Scientist: Which surface of the target, a YtfJ family protein, does this 85-residue minibinder cover?

The target sequence is: MRRRLLLLMFTLFFSFGLQAHNLRIGAPLPRVGVADKGELLYQNNEFSYKSWNSAQLKGKIHLVQHMAARTSASEMNAAMVEAIKKASLPGKYYQTTTIVNGDDALFGSLAYSRNWLENNKKMSPAAQFILDVHGDVRQAWGLRAKSSAIVVLDAGGRVRYIKEGALTLPDVQQVIELLHRLLPRGAM

The starting binder is: SEELKQALLKMLRAKYKAKLDEIFSEYGKMIKGMDKELEENKGNKKKSKELKSVKKIMTKEFKKDVKKALKEFEENEQIILEDFS

Here is the predicted structure of the unmutated complex.
């Protein structure tokens, strides 16, 4: 019992440590794939899933939201999502990607996560949605559990912005301005 | 010491209260969203049946998560009580 008490005391005193993410400005993303579910496709009024990997985040400027499969996480950066919709960035050069960490879901329901993703894919068919059942992306990128993170990638797949947690209104504006600077001249 | 025992119990209770508050808060938000979606789809029998099935699964998993959290609390409480008895 003394070893179990020591382990319990460790968990009680070790508040959720700040884990530094693995993303670095100017560097490519850590490589990761999602085979259990992956990218949600909506074709011919039917949904399907396709394996996905982070190398596919090249060729366009990307705003990537990584979030826990939780209502609280989806609310955390709703203002950033609304600002992206209003910005009307050209799809030739720009892609929004949302990665949902199913491993971090409360109530463990794959069915809830799929319903949420399907609704969002229907509402935003140009956006990309990834269901990461096992949380492989969160682990590979070193992101906080139960939270949301915003990442901006240039067309070469290099990180230009990273923030975990809720973006402030100035942060949202900074991201929008960055996305415009990353577009090819005359693309708007 | 009795002071250490009571401090550990207080911390354990705070931890599991916070965990249960999170579970109940998130479930409440999800059910509210599901009920809104059910109202929006009440004319669609297939979608309504799917949503009701998802809601049932979510509620089952919520109850399981509450039960698991309570069991973990009880087990950890017993570790403290036995080690200081």
């Amino acid at each position: 019992m003394r070893r179990r008490l020591l382990l319990l005391m460790f968990t009680l005193f070790f508040s959720f440590g700040l884990q530094a993410h693995n993303l670095r400005i100017g560097a490519p993303l850590p490589r990761v794939g999602v085979a259990d579910k992956g990218e949600l496709l909506y074709q011919n009024n039917e949904f399907s899933y396709k394996s996905w990997n982070s190398a596919q985040l090249k060729g366009k400027i990307h705003l990537v939201q990584h979030m826990a499969a939780r209502t609280s996480a989806s609310e955390m950066n709703a203002a950033m999502v609304e600002a992206i919709k209003k910005a009307s960035l050209p799809g030739k050069y720009y892609q929004t990607t949302t990665i949902v960490n199913g491993d971090d879901a409360l109530f463990g329901s794959l069915a809830y996560s799929r319903n949420w993703l399907e609704n969002n894919k229907k509402m935003s068919p140009a956006a990309q949605f990834i269901l990461d059942v096992h949380g492989d992306v969160r682990q590979a990128w070193g992101l906080r559990a139960k939270s949301s993170a915003i990442v901006v990638l240039d067309a070469g797949g290099r990180v230009r912005y990273i923030k975990e947690g809720a973006l402030t209104l100035p942060d949202v504006q900074q991201v929008i301005e960055l996305l415009h600077r990353l577009l090819p001249r005359g693309a708007m | 010491s009795e002071e250490l025992k009571q401090a550990l119990l207080k911390m354990l209770r705070a931890k599991y209260k916070a965990k249960l508050d999170e579970i109940f808060s998130e479930y409440g938000k999800m059910i509210k969203g599901m009920d809104k979606e059910l109202e929006e789809n009440k004319g669609n029998k297939k979608k309504s049946k799917e949503l009701k099935s998802v809601k049932k699964i979510m509620t089952k998993e919520f109850k399981k998560d509450v039960k698991k959290a309570l069991k973990e609390f009880e087990e950890n409480e017993q570790i403290i009580l036995e080690d200081f008895s």

Colleague: Two binder helices cover the target's largely hydrophobic N-terminal helix and a second patch, comprising Arg70 to Glu75, the loop bearing Leu106 and Phe107, and the helix carrying Tyr112, Asn115 and Asn119. All structures and effects on binding here are computed, not measured. Each step is compared with the parent sequence, the best design so far.

Scientist: With p.Ile79Leu, does the binder become less sticky toward the target?

Colleague: No, it is predicted to be about equally sticky. On the binder's second helix, leucine keeps isoleucine's contacts with target Arg4 and Leu5 and adds target Leu8. These similar hydrophobic side chains seem interchangeable here, and the parent sequence stays.

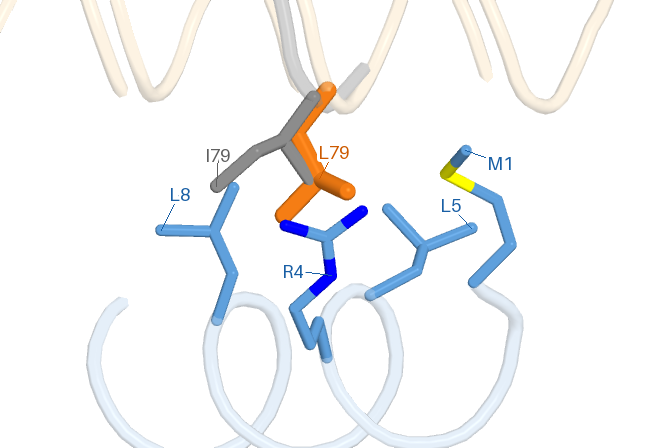
Close-up of p.Ile79Leu, with the old side chain gray, the new one orange, and target Met1, Arg4, Leu5 and Leu8 blue. Dashes in these pictures mark polar contacts in a single prediction; some don't hold up in repeat predictions, and the text doesn't count them.

Scientist: Is this binder improved by p.Asp83Glu?

Colleague: It appears not; predicted binding hardly changes. Near the end of the second helix, aspartate forms a salt bridge with target Arg2 and touches target Leu5. The longer glutamate trades that bridge for contact with target Met1. Asp83 stays.

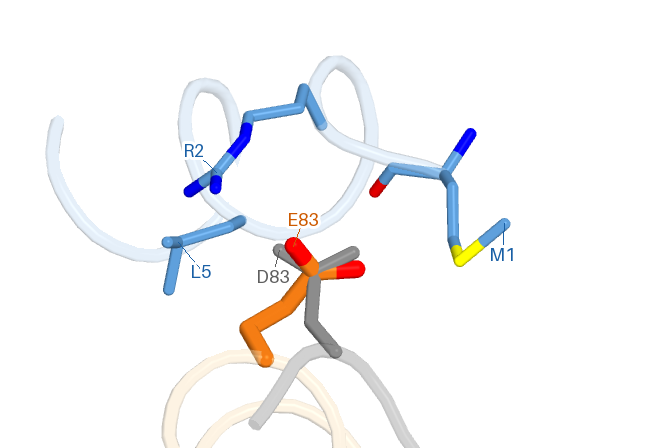
The p.Asp83Glu mutation beside target Met1, Arg2 and Leu5.

Scientist: Tell me whether p.Asp83Ile leaves binding better or worse than the parent sequence's.

Colleague: Neither; modelled binding looks about equal. Isoleucine still meets target Leu5 but cannot pair with Arg2, and a little hydrophobic contact disappears elsewhere. Both replacements give up the salt bridge without evident cost, suggesting it contributes little.

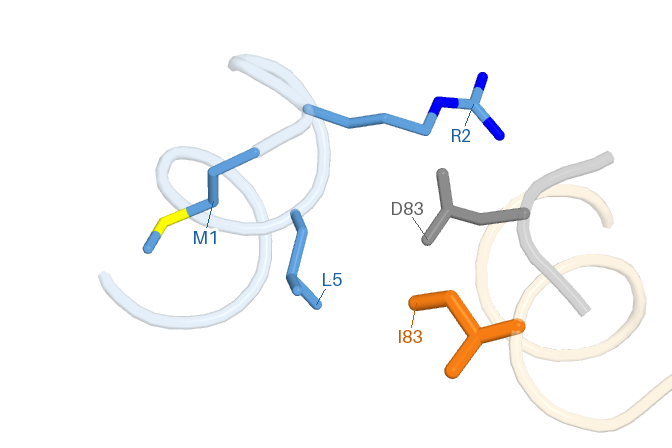
The p.Asp83Ile mutation beside target Met1, Arg2 and Leu5.

Scientist: Is it correct to say that p.Tyr27Met outperforms the parent sequence?

Colleague: Incorrect; it is predicted to underperform. Tyr27, on the binder's first helix, rests against target Phe107, whereas the methionine variant has no reliable modelled placement. A flexible chain may be a poor substitute for an aromatic ring beside this loop, so tyrosine stays.

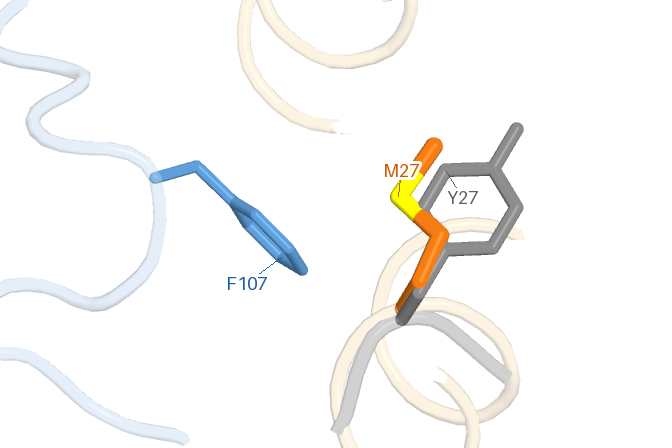
The p.Tyr27Met mutation with target Phe107.

Scientist: Is the interaction likely to be reinforced by p.Gly33Asn?

Colleague: Yes, the prediction is that it is reinforced. Glycine on the first helix makes no consistent target contact, while asparagine hydrogen bonds to target Tyr112. Elsewhere, binder Asp83 settles against target Arg2, and binder Glu26 loses a hydrogen bond to target Ser72. Giving the tyrosine a polar partner plausibly explains the gain. Asn33 joins the parent sequence.

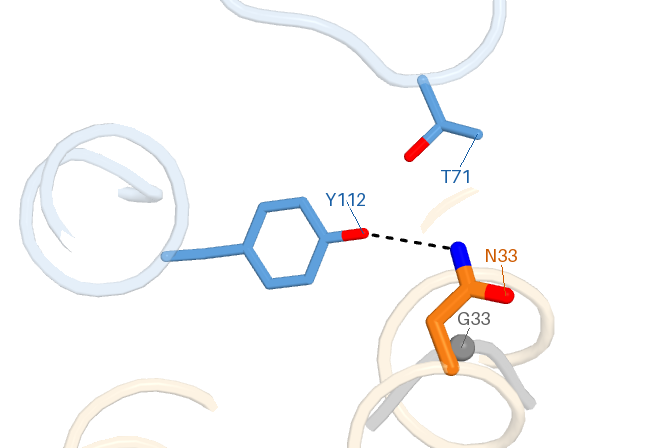
The p.Gly33Asn mutation with target Thr71 and Tyr112.

Scientist: Is p.Lys47Asn deleterious to binding?

Colleague: Yes, it is predicted to be severely deleterious. Lys47, on the binder's second helix, hydrogen bonds to target Asn115. With asparagine, the binder cannot be positioned with confidence. Asparagine can also donate hydrogen bonds, so lysine's reach or charge may be what matters. Lysine is retained.

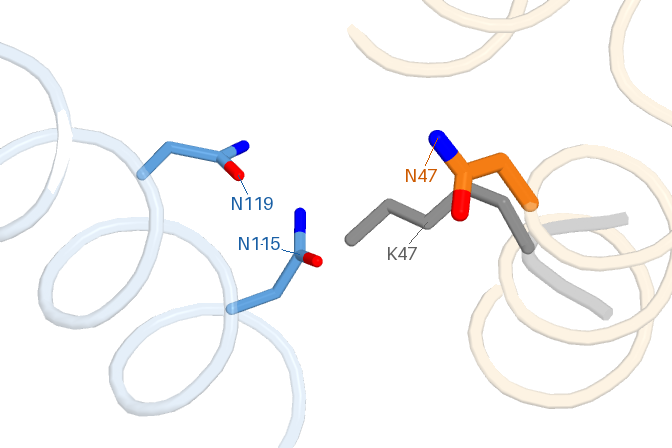
The p.Lys47Asn mutation with target Asn115 and Asn119.

Scientist: Does p.Asn76Gln make the binder less sticky?

Colleague: No, it is expected to be about as sticky. Either amide lies against target Leu8 from the second helix, so the extra length seems tolerated. Binder Asp83 loses its contact and salt bridge with target Arg2, again suggesting that pairing is dispensable. The mutation is not kept.

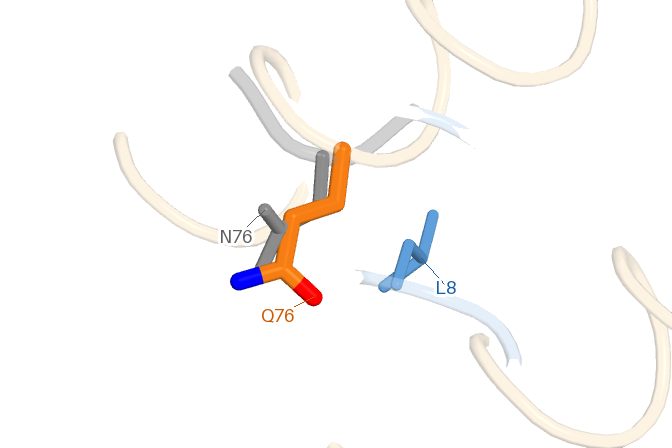
The p.Asn76Gln mutation beside target Leu8.

Scientist: Is the binder improved by p.Met58Val?

Colleague: It appears so; predicted binding improves. Methionine on the second helix leans on target Tyr112, while valine meets target Phe107 instead. A compact hydrophobic group may fit better beside that loop, although the exchange of partners alone does not establish why. Val58 is carried forward alongside Asn33.

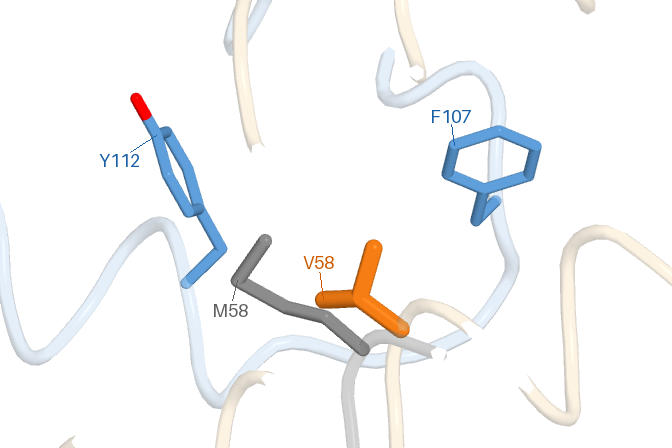
The p.Met58Val mutation with target Phe107 and Tyr112.

Scientist: Does p.Lys15Tyr leave binding better or worse?

Colleague: Neither; computed binding is about equal. Lysine on the first helix touches target Leu12, and tyrosine keeps that contact while extending to target Ser15. The added reach brings no clear benefit, so Lys15 stays.

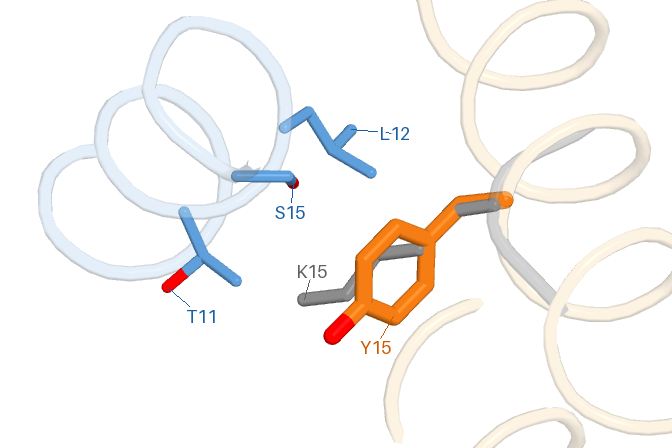
The p.Lys15Tyr mutation with target Thr11, Leu12 and Ser15.

Scientist: Would it be correct to say that p.Tyr27Ala outperforms the parent sequence?

Colleague: No, it underperforms in the prediction. Alanine still touches target Phe107, as tyrosine does, but a methyl group offers much less surface than a ring. Merely reaching the loop is apparently insufficient, and the binder keeps Tyr27.

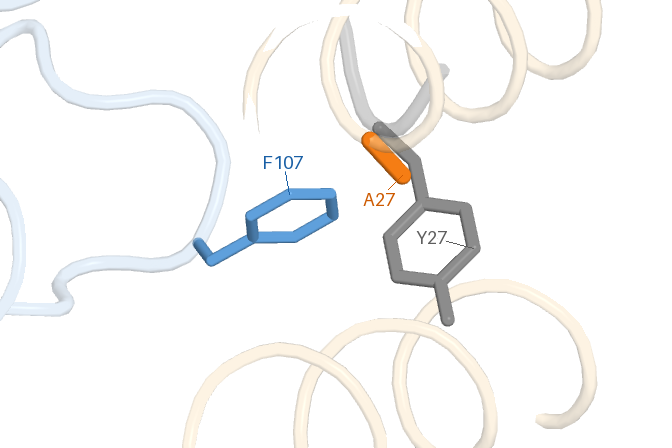
The p.Tyr27Ala mutation with target Phe107.

Scientist: Is p.Ile57Val likely to reinforce the interaction?

Colleague: No, the modelled interaction is left much as it is. Isoleucine on the second helix only grazes target Ser109 and Ala111, and the shorter valine has no lasting contact. Binder Glu22 also loses its salt bridge to target Lys146, and binder Ile23 its contact with target Leu106, without apparent penalty. Ile57 stays.

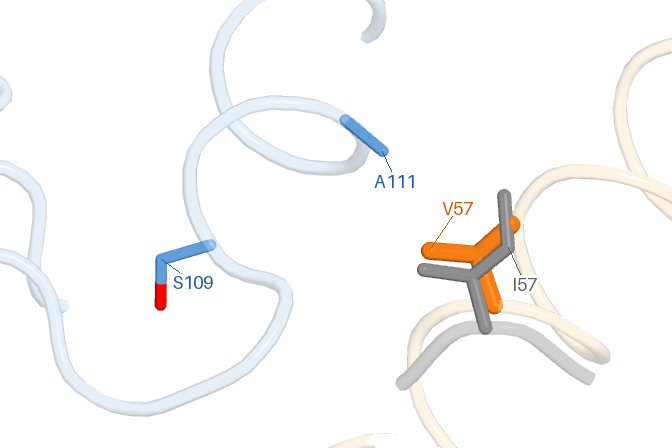
The p.Ile57Val mutation with target Ser109 and Ala111.

Scientist: Is p.Glu26Arg deleterious to binding?

Colleague: Yes, predicted binding is far worse. From the first helix, Glu26 nestles among target Arg70, Thr71, Leu106 and Phe107, hydrogen bonding to Thr71, including its backbone. The arginine variant has no dependable bound arrangement. A carboxylate can accept hydrogen bonds from backbone amides, whereas arginine cannot and would bring positive charge near target Arg70. Either effect could contribute, and glutamate stays.

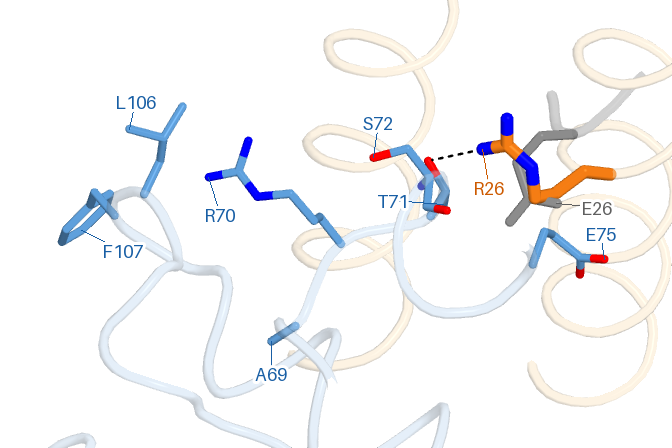
The p.Glu26Arg mutation with target Arg70, Thr71, Ser72, Glu75, Leu106 and Phe107.

Scientist: With p.Ile79Tyr, does the binder become less sticky?

Colleague: No, its predicted stickiness is about the same. In the current parent sequence, isoleucine touches target Arg4, Leu5 and Leu8, while tyrosine retains only Arg4. Together with the leucine result, this suggests a permissive position. Ile79 remains.

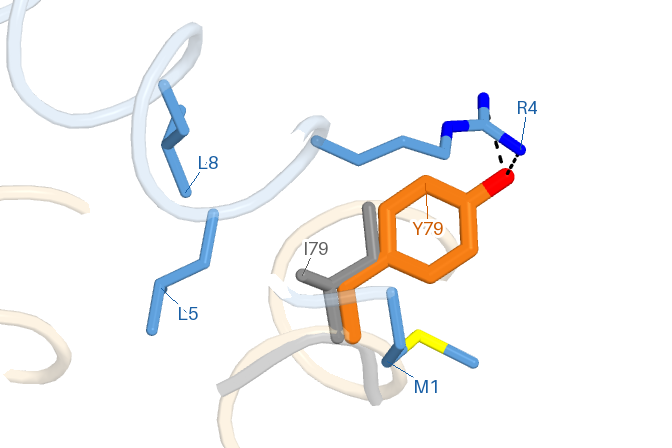
The p.Ile79Tyr mutation with target Met1, Arg4, Leu5 and Leu8.

Scientist: Does p.Glu26Ile improve the binder?

Colleague: It appears not; computed binding worsens sharply. Isoleucine's side chain cannot reproduce glutamate's hydrogen bonds to target Thr71, and the variant's placement is too uncertain to describe new contacts. Since a neutral replacement fails as well as a positive one, losing the carboxylate is a likelier common cause than repulsion. Glu26 is retained.

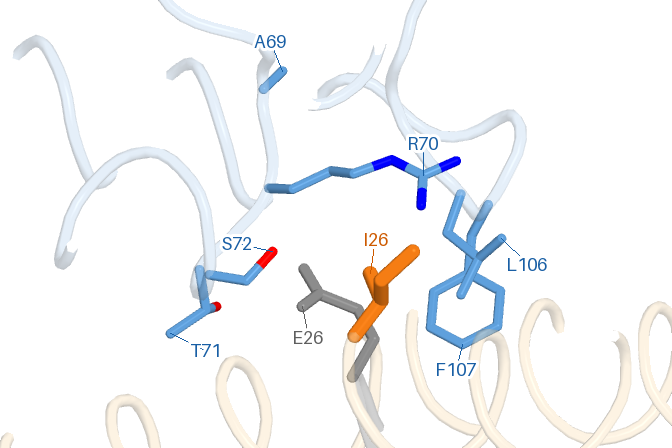
The p.Glu26Ile variant laid onto the parent's pose, with target Arg70, Thr71, Ser72, Leu106 and Phe107.

Scientist: Tell me whether p.Glu61Gly makes binding better or worse.

Colleague: Better, by prediction. Glutamate on the second helix lies against target Phe107, while glycine only brushes Phe107 and Gly108. Binder Glu26 gains hydrogen bonds to target Ser72, including its backbone, and binder Tyr27 reaches target Leu106. Meanwhile, binder Ile23 leaves target Leu106 and Phe107, and Glu26 loses its packing against target Thr71. Removing the side chain may let the target loop settle differently, outweighing glycine's usual cost in a helix. Gly61 enters the parent sequence.

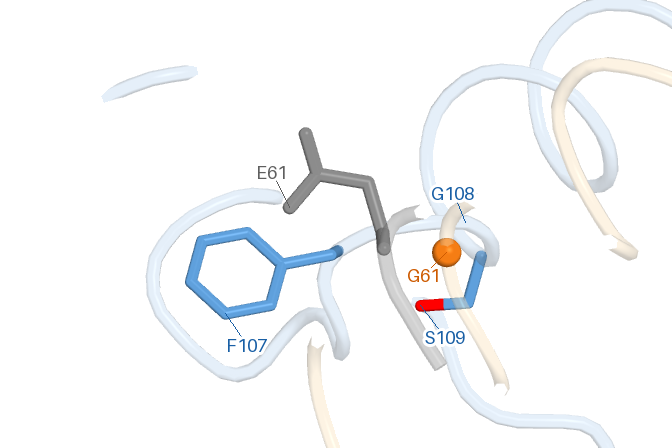
The p.Glu61Gly mutation with target Phe107, Gly108 and Ser109.

Scientist: Is it correct that p.Glu50Lys outperforms this parent sequence?

Colleague: Incorrect; predicted performance is on par. Glutamate on the second helix has no stable target partner, while lysine forms a salt bridge with target Glu118. However, binder Lys47 loses its hydrogen bond to target Asn115, so gain and loss may cancel. Glu50 stays.

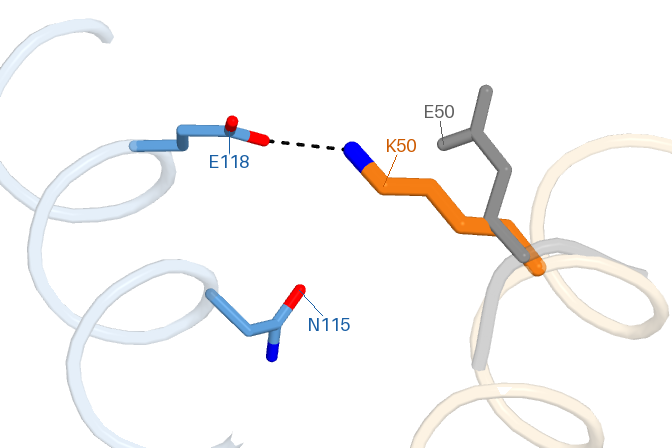
The p.Glu50Lys mutation with target Asn115 and Glu118.

Scientist: Is the interaction likely to be reinforced by p.Tyr27Ser?

Colleague: No, it is predicted to be undermined. Tyrosine now lies against target Leu106 and Gly108 and hydrogen bonds to the Gly108 backbone. Serine makes no persistent contact. Some packing appears elsewhere, but binder Glu37 and Lys47 lose hydrogen bonds to target Asn115. As with methionine and alanine, the missing ring is a plausible cause, and Tyr27 stays.

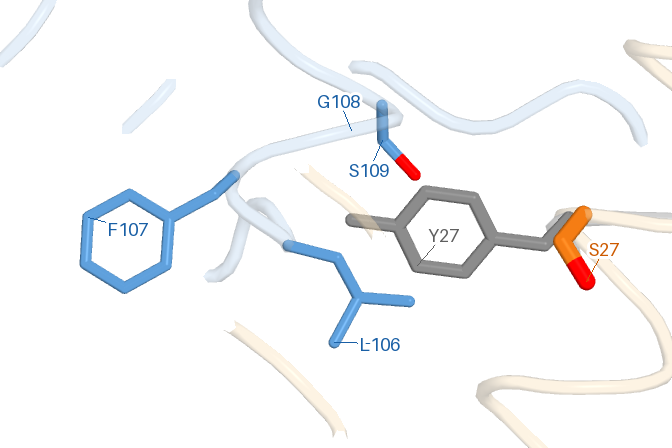
The p.Tyr27Ser mutation with target Leu106, Phe107, Gly108 and Ser109.

Scientist: Is p.Met11Leu deleterious to binding?

Colleague: No, it is modelled as neutral. Methionine on the first helix touches target Leu12 and Phe13, whereas leucine reaches only Phe13. That smaller hydrophobic contact seems sufficient, but the parent sequence keeps Met11.

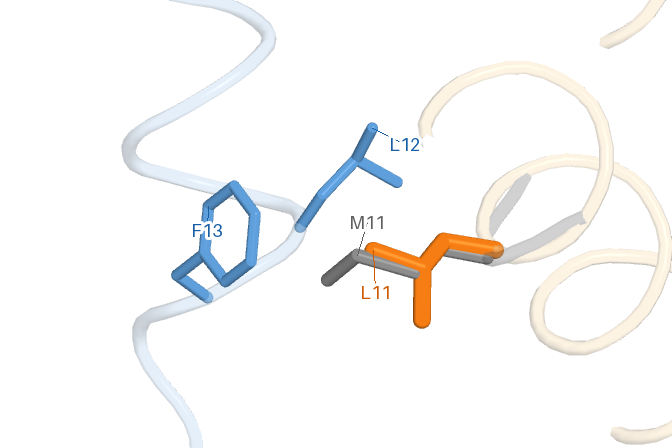
The p.Met11Leu mutation with target Leu12 and Phe13.

Scientist: Which design ranks best overall?

Colleague: The one carrying p.Gly33Asn + p.Met58Val + p.Glu61Gly. It is predicted to bind far better than the start, with a confidently modelled interface.

Its sequence is: SEELKQALLKMLRAKYKAKLDEIFSEYGKMIKNMDKELEENKGNKKKSKELKSVKKIVTKGFKKDVKKALKEFEENEQIILEDFS

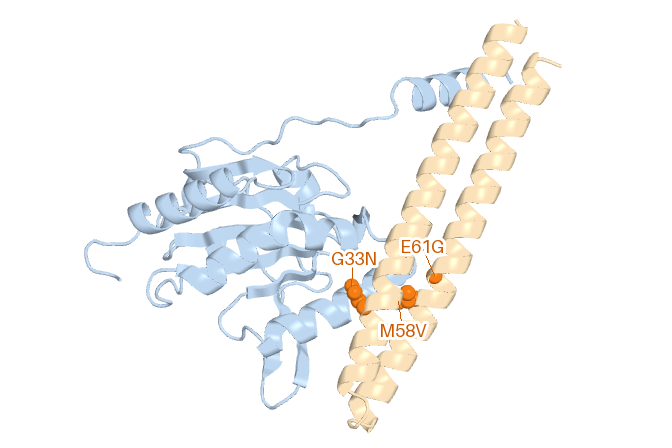
The whole final complex, with the target pale blue, the binder pale orange, and side chains that differ from the start as orange spheres.

Scientist: What does this target want from a binder?

Colleague: The predictions most strongly favor keeping binder Glu26, whose carboxylate meets the backbone of target Thr71 and Ser72, and binder Lys47, a long donor reaching target Asn115 and Asn119. They also favor tyrosine at binder position 27 against target Leu106 and Gly108, asparagine at 33 to hydrogen bond with target Tyr112, and less bulk near target Phe107, with valine at 58 and glycine at 61.

Along the target's N-terminal helix, binder Leu8, Met11, Ile79, Ile80 and Phe84 supply hydrophobic contact, though the mutations tried in that region make little predicted difference. Salt bridges to target Arg2 or Glu118 show no clear benefit either. What the predictions disfavor is a positive or hydrophobic replacement for binder Glu26, shortening Lys47 to asparagine, or exchanging Tyr27 for a smaller, nonaromatic side chain.